The target was a RusA family crossover junction endodeoxyribonuclease from Roseomonas. Its modelled binding site comprised a helical surface and adjoining loops, and the binder was a nanobody (VHH) of 115 residues. All structures and binding effects described here were predicted computationally; none was measured.

Target sequence: MDGSADITLVLPEPPSANRLFREISIAGKPRRVRTSEYNRWREAATAAVAQQSAADRIEGTYRLRLTVPKQRQRDLSNNIKATEDLLQLAGVVKNDLACELITVRRDLSREPGHLLVELWAS

Starting nanobody: QVQLVESGGGLVQAGGSLRLSCAASGFTFSINVMYWYRQAPGKEREWVAAIIWSTGGTEYADSVKGRFTISRDNAKNTVYLQMNSLKPEDTAVYYCYVPQGGNYWGQGTQVTVSA

Co-folded model of the target and the binder:
């Protein structure tokens, strides 16, 4: 991924992957639901997208780079799912099946709390 | 086929209120999120408010927090923007926007706030 990204976003860091969903029982059947923490993050991140990118989107295939800050105890891949789903929810991309490449890197110079999200039309 | 139609704009004195509506029709799938944006003369279009359809969760630009309220009517595929304590700097064309399935914008409705 060379040159400037077509879309650059700074999003709040999502909850860790194990805190996105919880199981509840409805009429004796288990159901997965989003946690309150995940819903609050989805709201904040959707607003961040709208504030940083008025209507920028990639219509076709794309490549994605996530730059994660220093984190105490979190694998690099932990943020991928929530971020991809958010980009689709907010309409930055059409769907995650169009993603051709995902690069994730850690930048220890960045303070915790936010991700740098970069996309290239491909 | 797909339409977003805004209404409810007009001329109002500072401190007044207006309620905007955005009716969505022609979509072949459930809408996930709807936004309000606005554009003042000579300025770039800016985000105002968002609502996530499935939860009703909302967020607002800092410039309108506490004064504007976004809401929805699920039965009608309609979103509202209640604008209170209006200021001259709120003068703009207001657009609703659905990013899902393509960048769908309404035609806009003019809001003019006089001193």
């Amino acid at each position: 991924m060379d040159g400037s990204a077509d879309i650059t976003l700074v999003l709040p860091e999502p909850p860790s992957a194990n805190r996105l969903f919880r199981e509840i029982s409805i009429a004796g059947k288990p159901r997965r639901v989003r946690t309150s923490e995940y819903n609050r993050w989805r709201e904040a991140a959707t607003a961040a997208v709208a504030q940083q990118s008025a209507a920028d989107r990639i219509e076709g295939t794309y490549r994605l780079r996530l730059t994660v800050p220093k984190q105490r105890q979190r694998d690099l891949s932990n943020n991928i799912k929530a971020t991809e789903d958010l980009l689709q929810l907010a309409g930055v991309v059409k769907n995650d099946l169009a993603c051709e490449l995902i690069t994730v890197r850690r930048d220890l110079s960045r303070e915790p709390g936010h991700l740098l999200v970069e996309l290239w039309a491909s | 086929q797909v339409q977003l139609v805004e209404s409810g704009g007009g001329l109002v004195q500072a401190g007044g209120s207006l309620r905007l509506s955005c009716a969505a029709s022609g979509f072949t799938f459930s809408i996930n999120v709807m936004y309000w944006y606005r554009q003042a003369p000579g300025k770039e279009r800016e985000w105002v408010a968002a609502i996530i359809w499935s939860t009703g969760g909302t967020e607002y630009a800092d410039s309108v927090k506490g004064r504007f309220t976004i809401s929805r009517d699920n039965a009608k595929n309609t979103v509202y923007l209640q604008m209170n304590s209006l200021k001259p700097e709120d003068t703009a064309v207001y657009y609703c926007y659905v990013p899902q399935g393509g960048n769908y914008w309404g035609q806009g409705t003019q809001v003019t706030v006089s001193a």

Numbering is sequential along each chain and follows no antibody scheme. In the starting model, binder Y35, Y37, W47, I52 and E59 lay along the target from R42 to A54. Binder Y97, P99, N103 and W105 met the region of target A55, R57, A90 and G91, while binder N32 rested on target L89. Each design was made from, and compared with, the best one so far, termed the incumbent.

## Design 1: N32I

Predicted binding with N32I worsened sharply. The CDR1 asparagine had rested against target L89, but the isoleucine variant could not be placed reliably. A hydrophobic neighbour was apparently not enough to make this position suit a hydrophobic side chain.

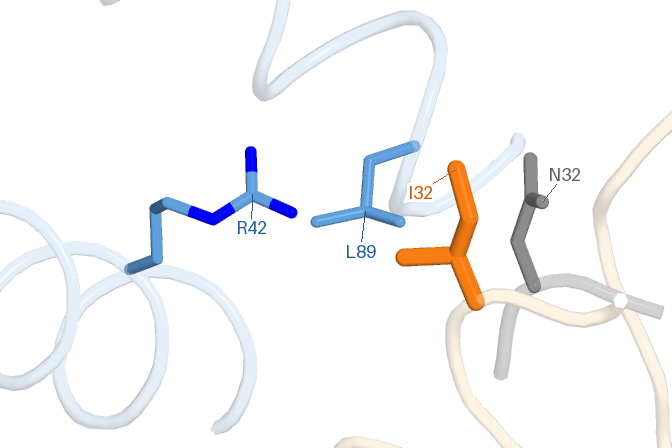
N32I near target R42 and L89, with the old side chain in gray, the new one in orange and target residues in blue. These views use one predicted model apiece and draw its polar contacts as dashes; the text follows the consensus of the predictions, so the two can differ.

## Design 2: N32T

The computed verdict on N32T was beneficial, and it became the incumbent. Where asparagine had simply leaned on target L89, threonine hydrogen-bonded to its backbone. Binder V33 also gained contact with target A90, and binder Y35 a hydrogen bond to the A90 backbone. Threonine branches like isoleucine, so its smaller size and hydroxyl probably made the difference.

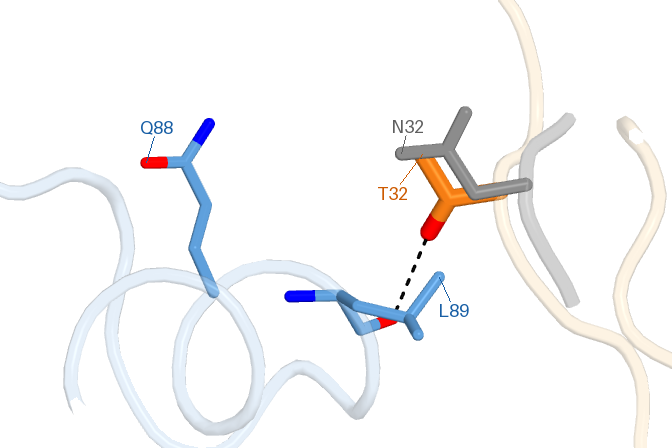
N32T beside target Q88 and L89.

## Design 3: G57Q

The G57Q variant was predicted to perform far worse than the incumbent. The CDR2 glycine had only grazed target E43, and glutamine left the binding mode unresolved. The loop may need glycine's small size or backbone freedom.

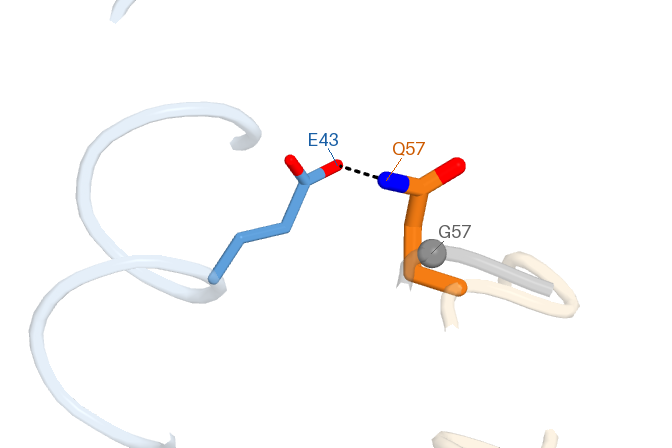
G57Q with target E43.

## Design 4: P99D

P99D was a large predicted regression. The CDR3 proline had touched target G91 and made a hydrogen bond through its own backbone to target R57. Although aspartate might have paired with that arginine, no dependable complex emerged, suggesting that proline's shape mattered more than a complementary charge.

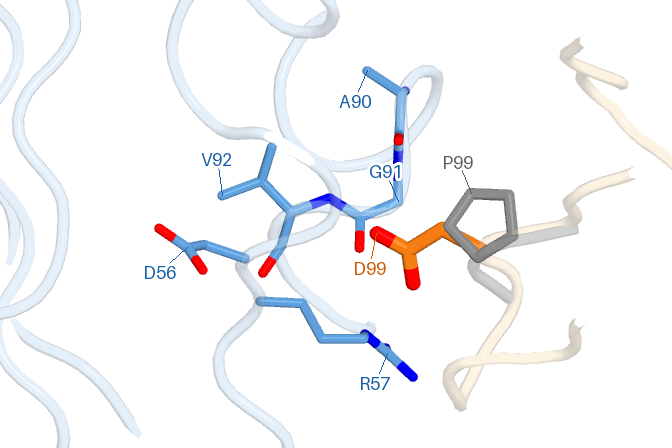
P99D laid onto the incumbent's pose, near target R57, A90 and G91.

## Design 5: N103D

The N103D variant was dropped, with much poorer modelled binding. The CDR3 asparagine had lain against target R57, whereas the aspartate variant found no convincing placement. The two side chains are nearly identical in shape, which pointed to the charge or the lost amide donor.

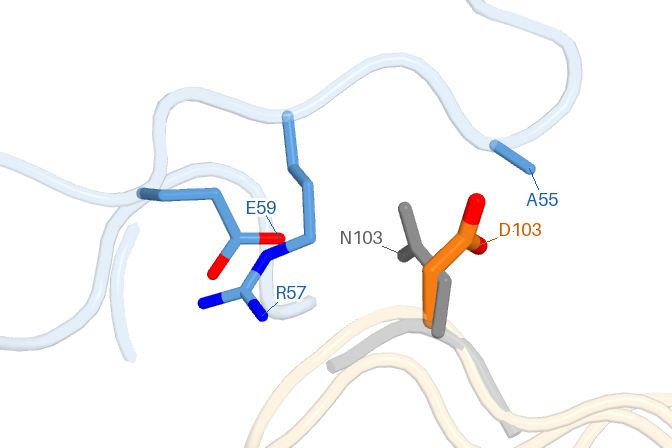
N103D overlaid on the incumbent's pose, with target A55, R57 and E59.

## Design 6: P99F

After P99F, the nanobody was expected to bind far more loosely. Proline's contacts with target R57 and G91 gave way to an uncertain arrangement. Phenylalanine added bulk and, like aspartate, removed a backbone constraint that may have shaped CDR3.

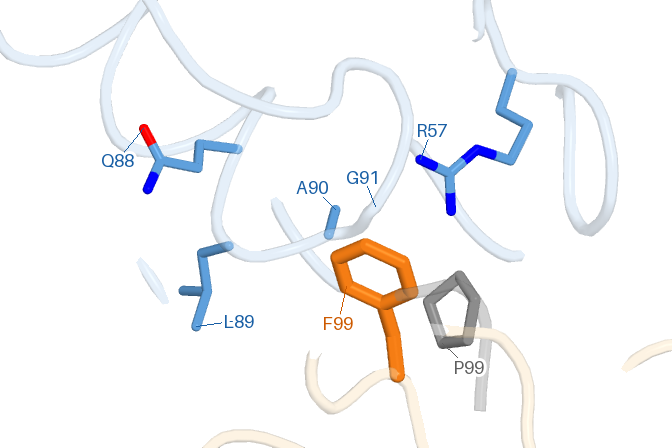
P99F among target R57, L89, A90 and G91.

## Design 7: T32F

Computed binding with T32F deteriorated greatly. Threonine had hydrogen-bonded to the backbone of target L89; with phenylalanine, the interface could not be defined. As with isoleucine, a larger nonpolar side chain seemed ill suited to approaching a polar backbone group.

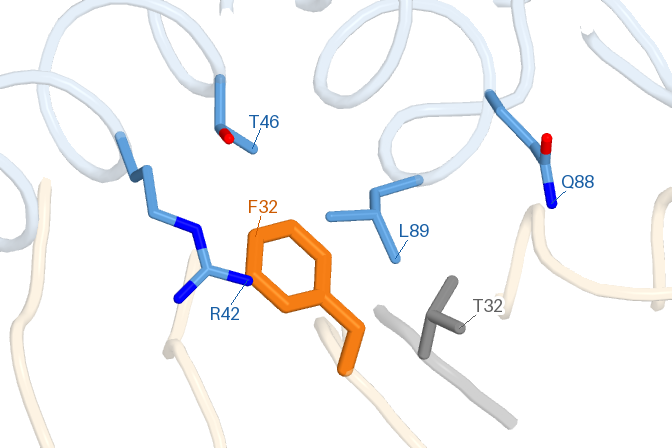
T32F with target R42, T46, Q88 and L89.

## Design 8: I52R

I52R was judged strongly detrimental in the prediction. The CDR2 isoleucine had nestled against target R42, E43 and L89, and arginine yielded no trustworthy complex. Any attraction to E43 apparently could not make up for the loss of compact, nonpolar packing.

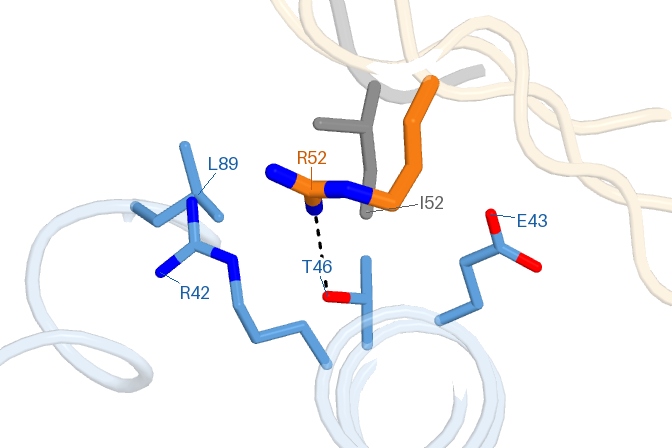
I52R near target R42, E43, T46 and L89.

## Design 9: P99V

Against the target, the modelled P99V variant fared far worse than the incumbent. No reliable contacts replaced those of proline with target R57 and G91. Valine is nonpolar and close to proline in size, which strengthened the inference that the ring itself mattered.

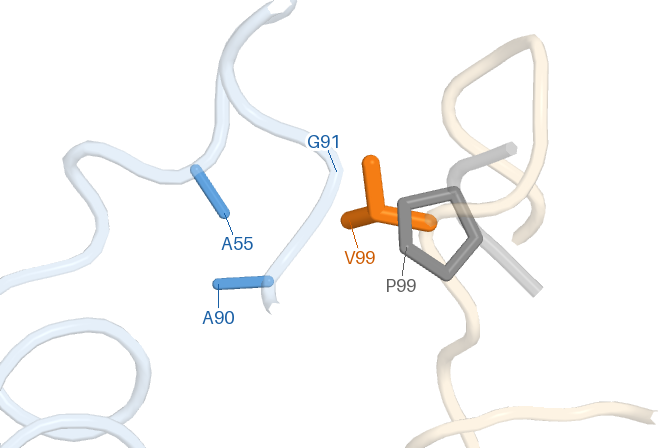
P99V beside target A55, A90 and G91.

## Design 10: A50Q

A50Q marked a steep predicted decline from the incumbent. The binder's CDR2 alanine had just brushed target T46, and the glutamine variant had no well-defined position on the target. There was probably little room here for a longer, polar side chain.

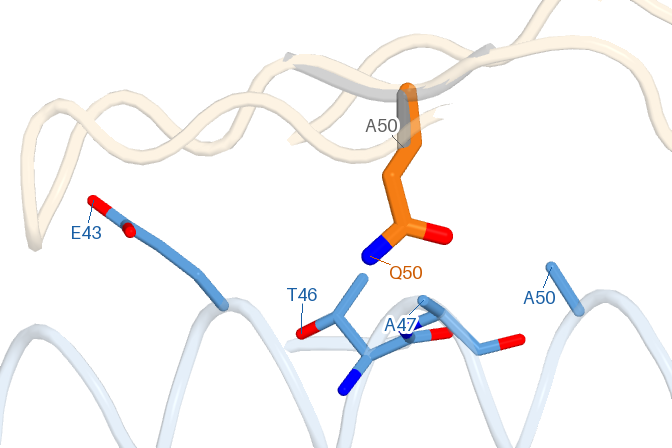
Binder A50Q laid onto the incumbent's pose, facing target E43, T46, A47 and A50.

## Design 11: F29D

F29D brought neither a clear gain nor a clear loss in predicted binding and was not adopted. Neither side chain at this CDR1 position touched the target consistently. Elsewhere, binder V33 lost its contact with target A90, and binder I52 its contact with target L89, without evident cost.

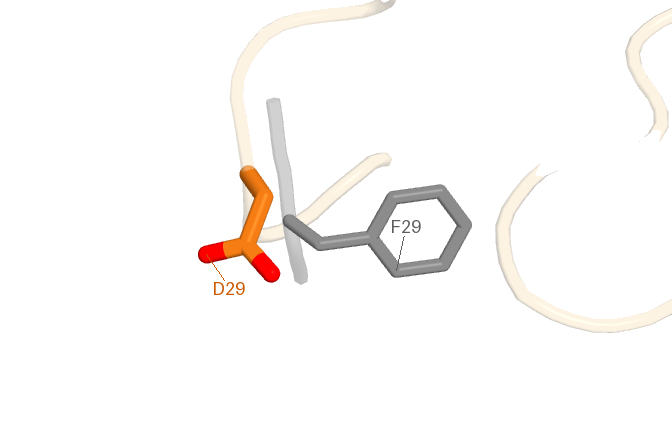
F29D, with no target residue close enough to be drawn.

## Design 12: M34L

After M34L, the nanobody was expected to bind more tightly, and this design, which also carried N32T, became the incumbent. Neither methionine nor leucine at this CDR1 position made steady contact with the target, but binder Q100 gained a hydrogen bond to the backbone of target L89. The benefit was presumably indirect, perhaps arising from altered packing beneath the binding loops.

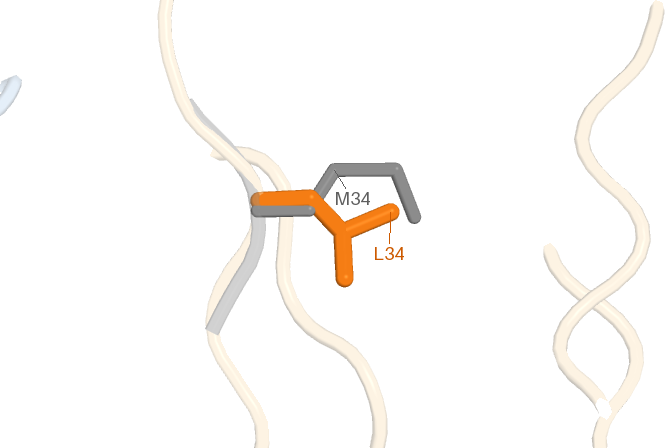
M34L, with no target residue within drawing range.

## Design 13: N103K

Predicted binding with N103K worsened markedly. Lysine lay against target R57 just as asparagine had, so the contacts alone did not explain the loss. Repulsion between the positive side chains was plausible, although the aspartate result suggested that neither charge suited this position.

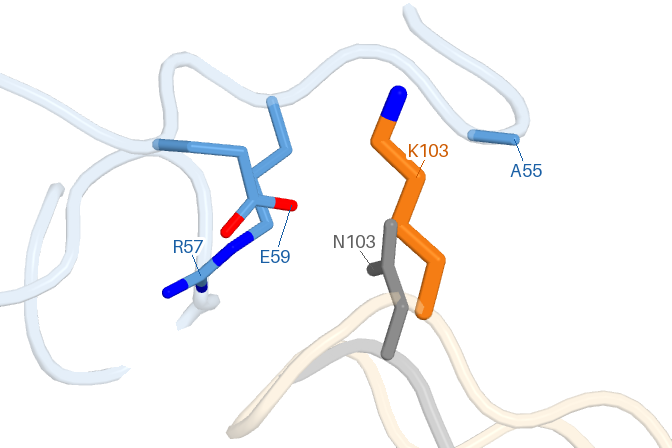
N103K with target A55, R57 and E59.

## Design 14: E59Y

The computed effect of E59Y was strongly detrimental. The binder's CDR2 glutamate had contacted target E43 and A47, despite sharing the negative charge of E43. Tyrosine removed that apparent conflict but gave no credible binding mode, possibly because its ring was too bulky.

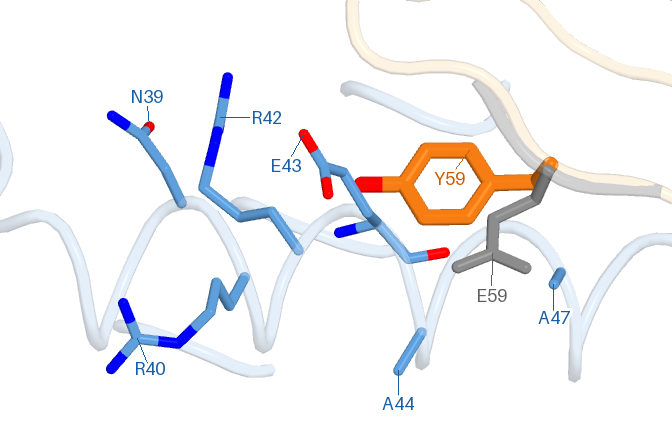
Binder E59Y overlaid on the incumbent's pose, near target R42, E43, A44 and A47.

## Design 15: N103Q

In the prediction, N103Q performed about on par with the incumbent, which was retained. Asparagine's contact with target R57 gave way to a glancing touch on target E59, and binder Q100 lost its hydrogen bond to target L89. Set beside aspartate and lysine, this suggested that a neutral amide mattered more than the contact with R57.

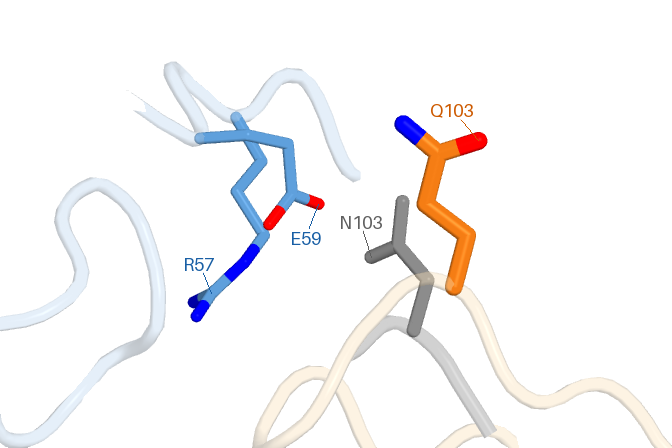
N103Q beside target R57 and E59.

## Design 16: F29D

F29D, now made in the presence of M34L, was a predicted improvement and became the incumbent. Binder position 29 still had no steady partner on the target. Binder Q100 lost its hydrogen bond to target L89, and binder N103 its contact with target R57, so the contacts did not account for the gain. Since the same replacement had been neutral earlier, its effect appeared to depend on binder L34.

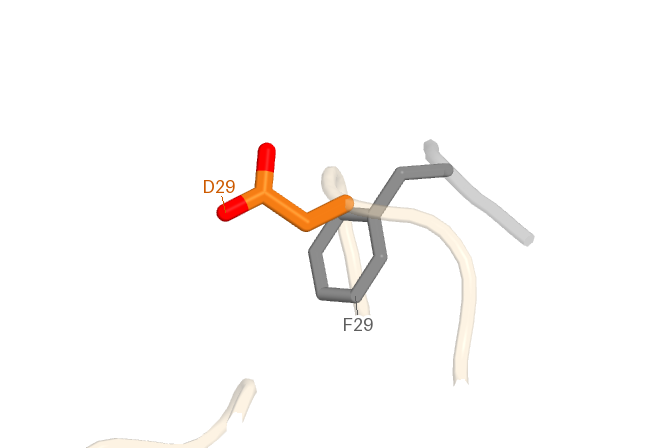
F29D, with no target residue near enough to appear.

## The resulting nanobody and the target's preferences

The best design overall was design 16, which carried F29D, N32T and M34L. It was predicted to bind far better than the starting nanobody, and its interface was modelled with confidence.

Final nanobody: QVQLVESGGGLVQAGGSLRLSCAASGFTDSITVLYWYRQAPGKEREWVAAIIWSTGGTEYADSVKGRFTISRDNAKNTVYLQMNSLKPEDTAVYYCYVPQGGNYWGQGTQVTVSA

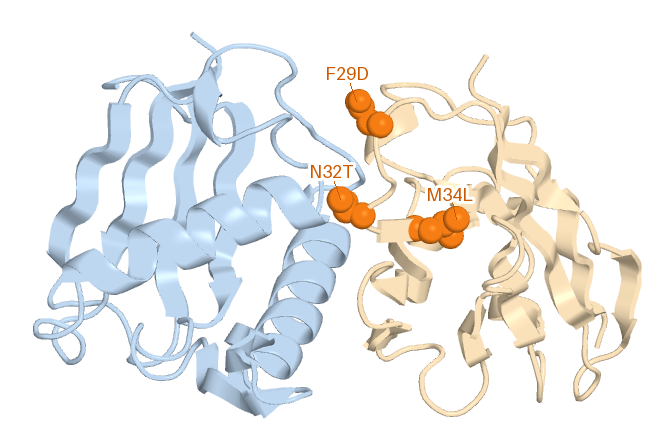
The whole final complex, with the target in pale blue, the binder in pale orange and the side chains introduced by F29D, N32T and M34L as orange spheres.

The predictions favored an aromatic binder face on the target's alanine-rich surface, with hydrogen bonds directed at the target backbone. Binder Y35 covered target T46 and A50 and bonded to A90; binder Y37 rested on target A54 and bonded to A50 and A55. Binder W47 lay on target A47, A50 and Q51, and binder Y97 and W105 met target A55. These aromatics were never replaced, so their importance was inferred from contacts alone.

Among the binder positions varied, the models favored a small hydroxyl side chain at 32 to reach the backbone of target L89, proline at 99 against target G91, and isoleucine at 52 against target E43 and L89. They also favored keeping binder positions 50 and 57 small, glutamate at 59 and a neutral amide at 103. Away from direct contact, leucine at 34 helped, as did aspartate at 29 once that leucine was present. The predictions disfavored larger nonpolar residues at 32, glutamine at 50 or 57, arginine at 52, tyrosine at 59, every replacement tried at 99, and either charge at 103.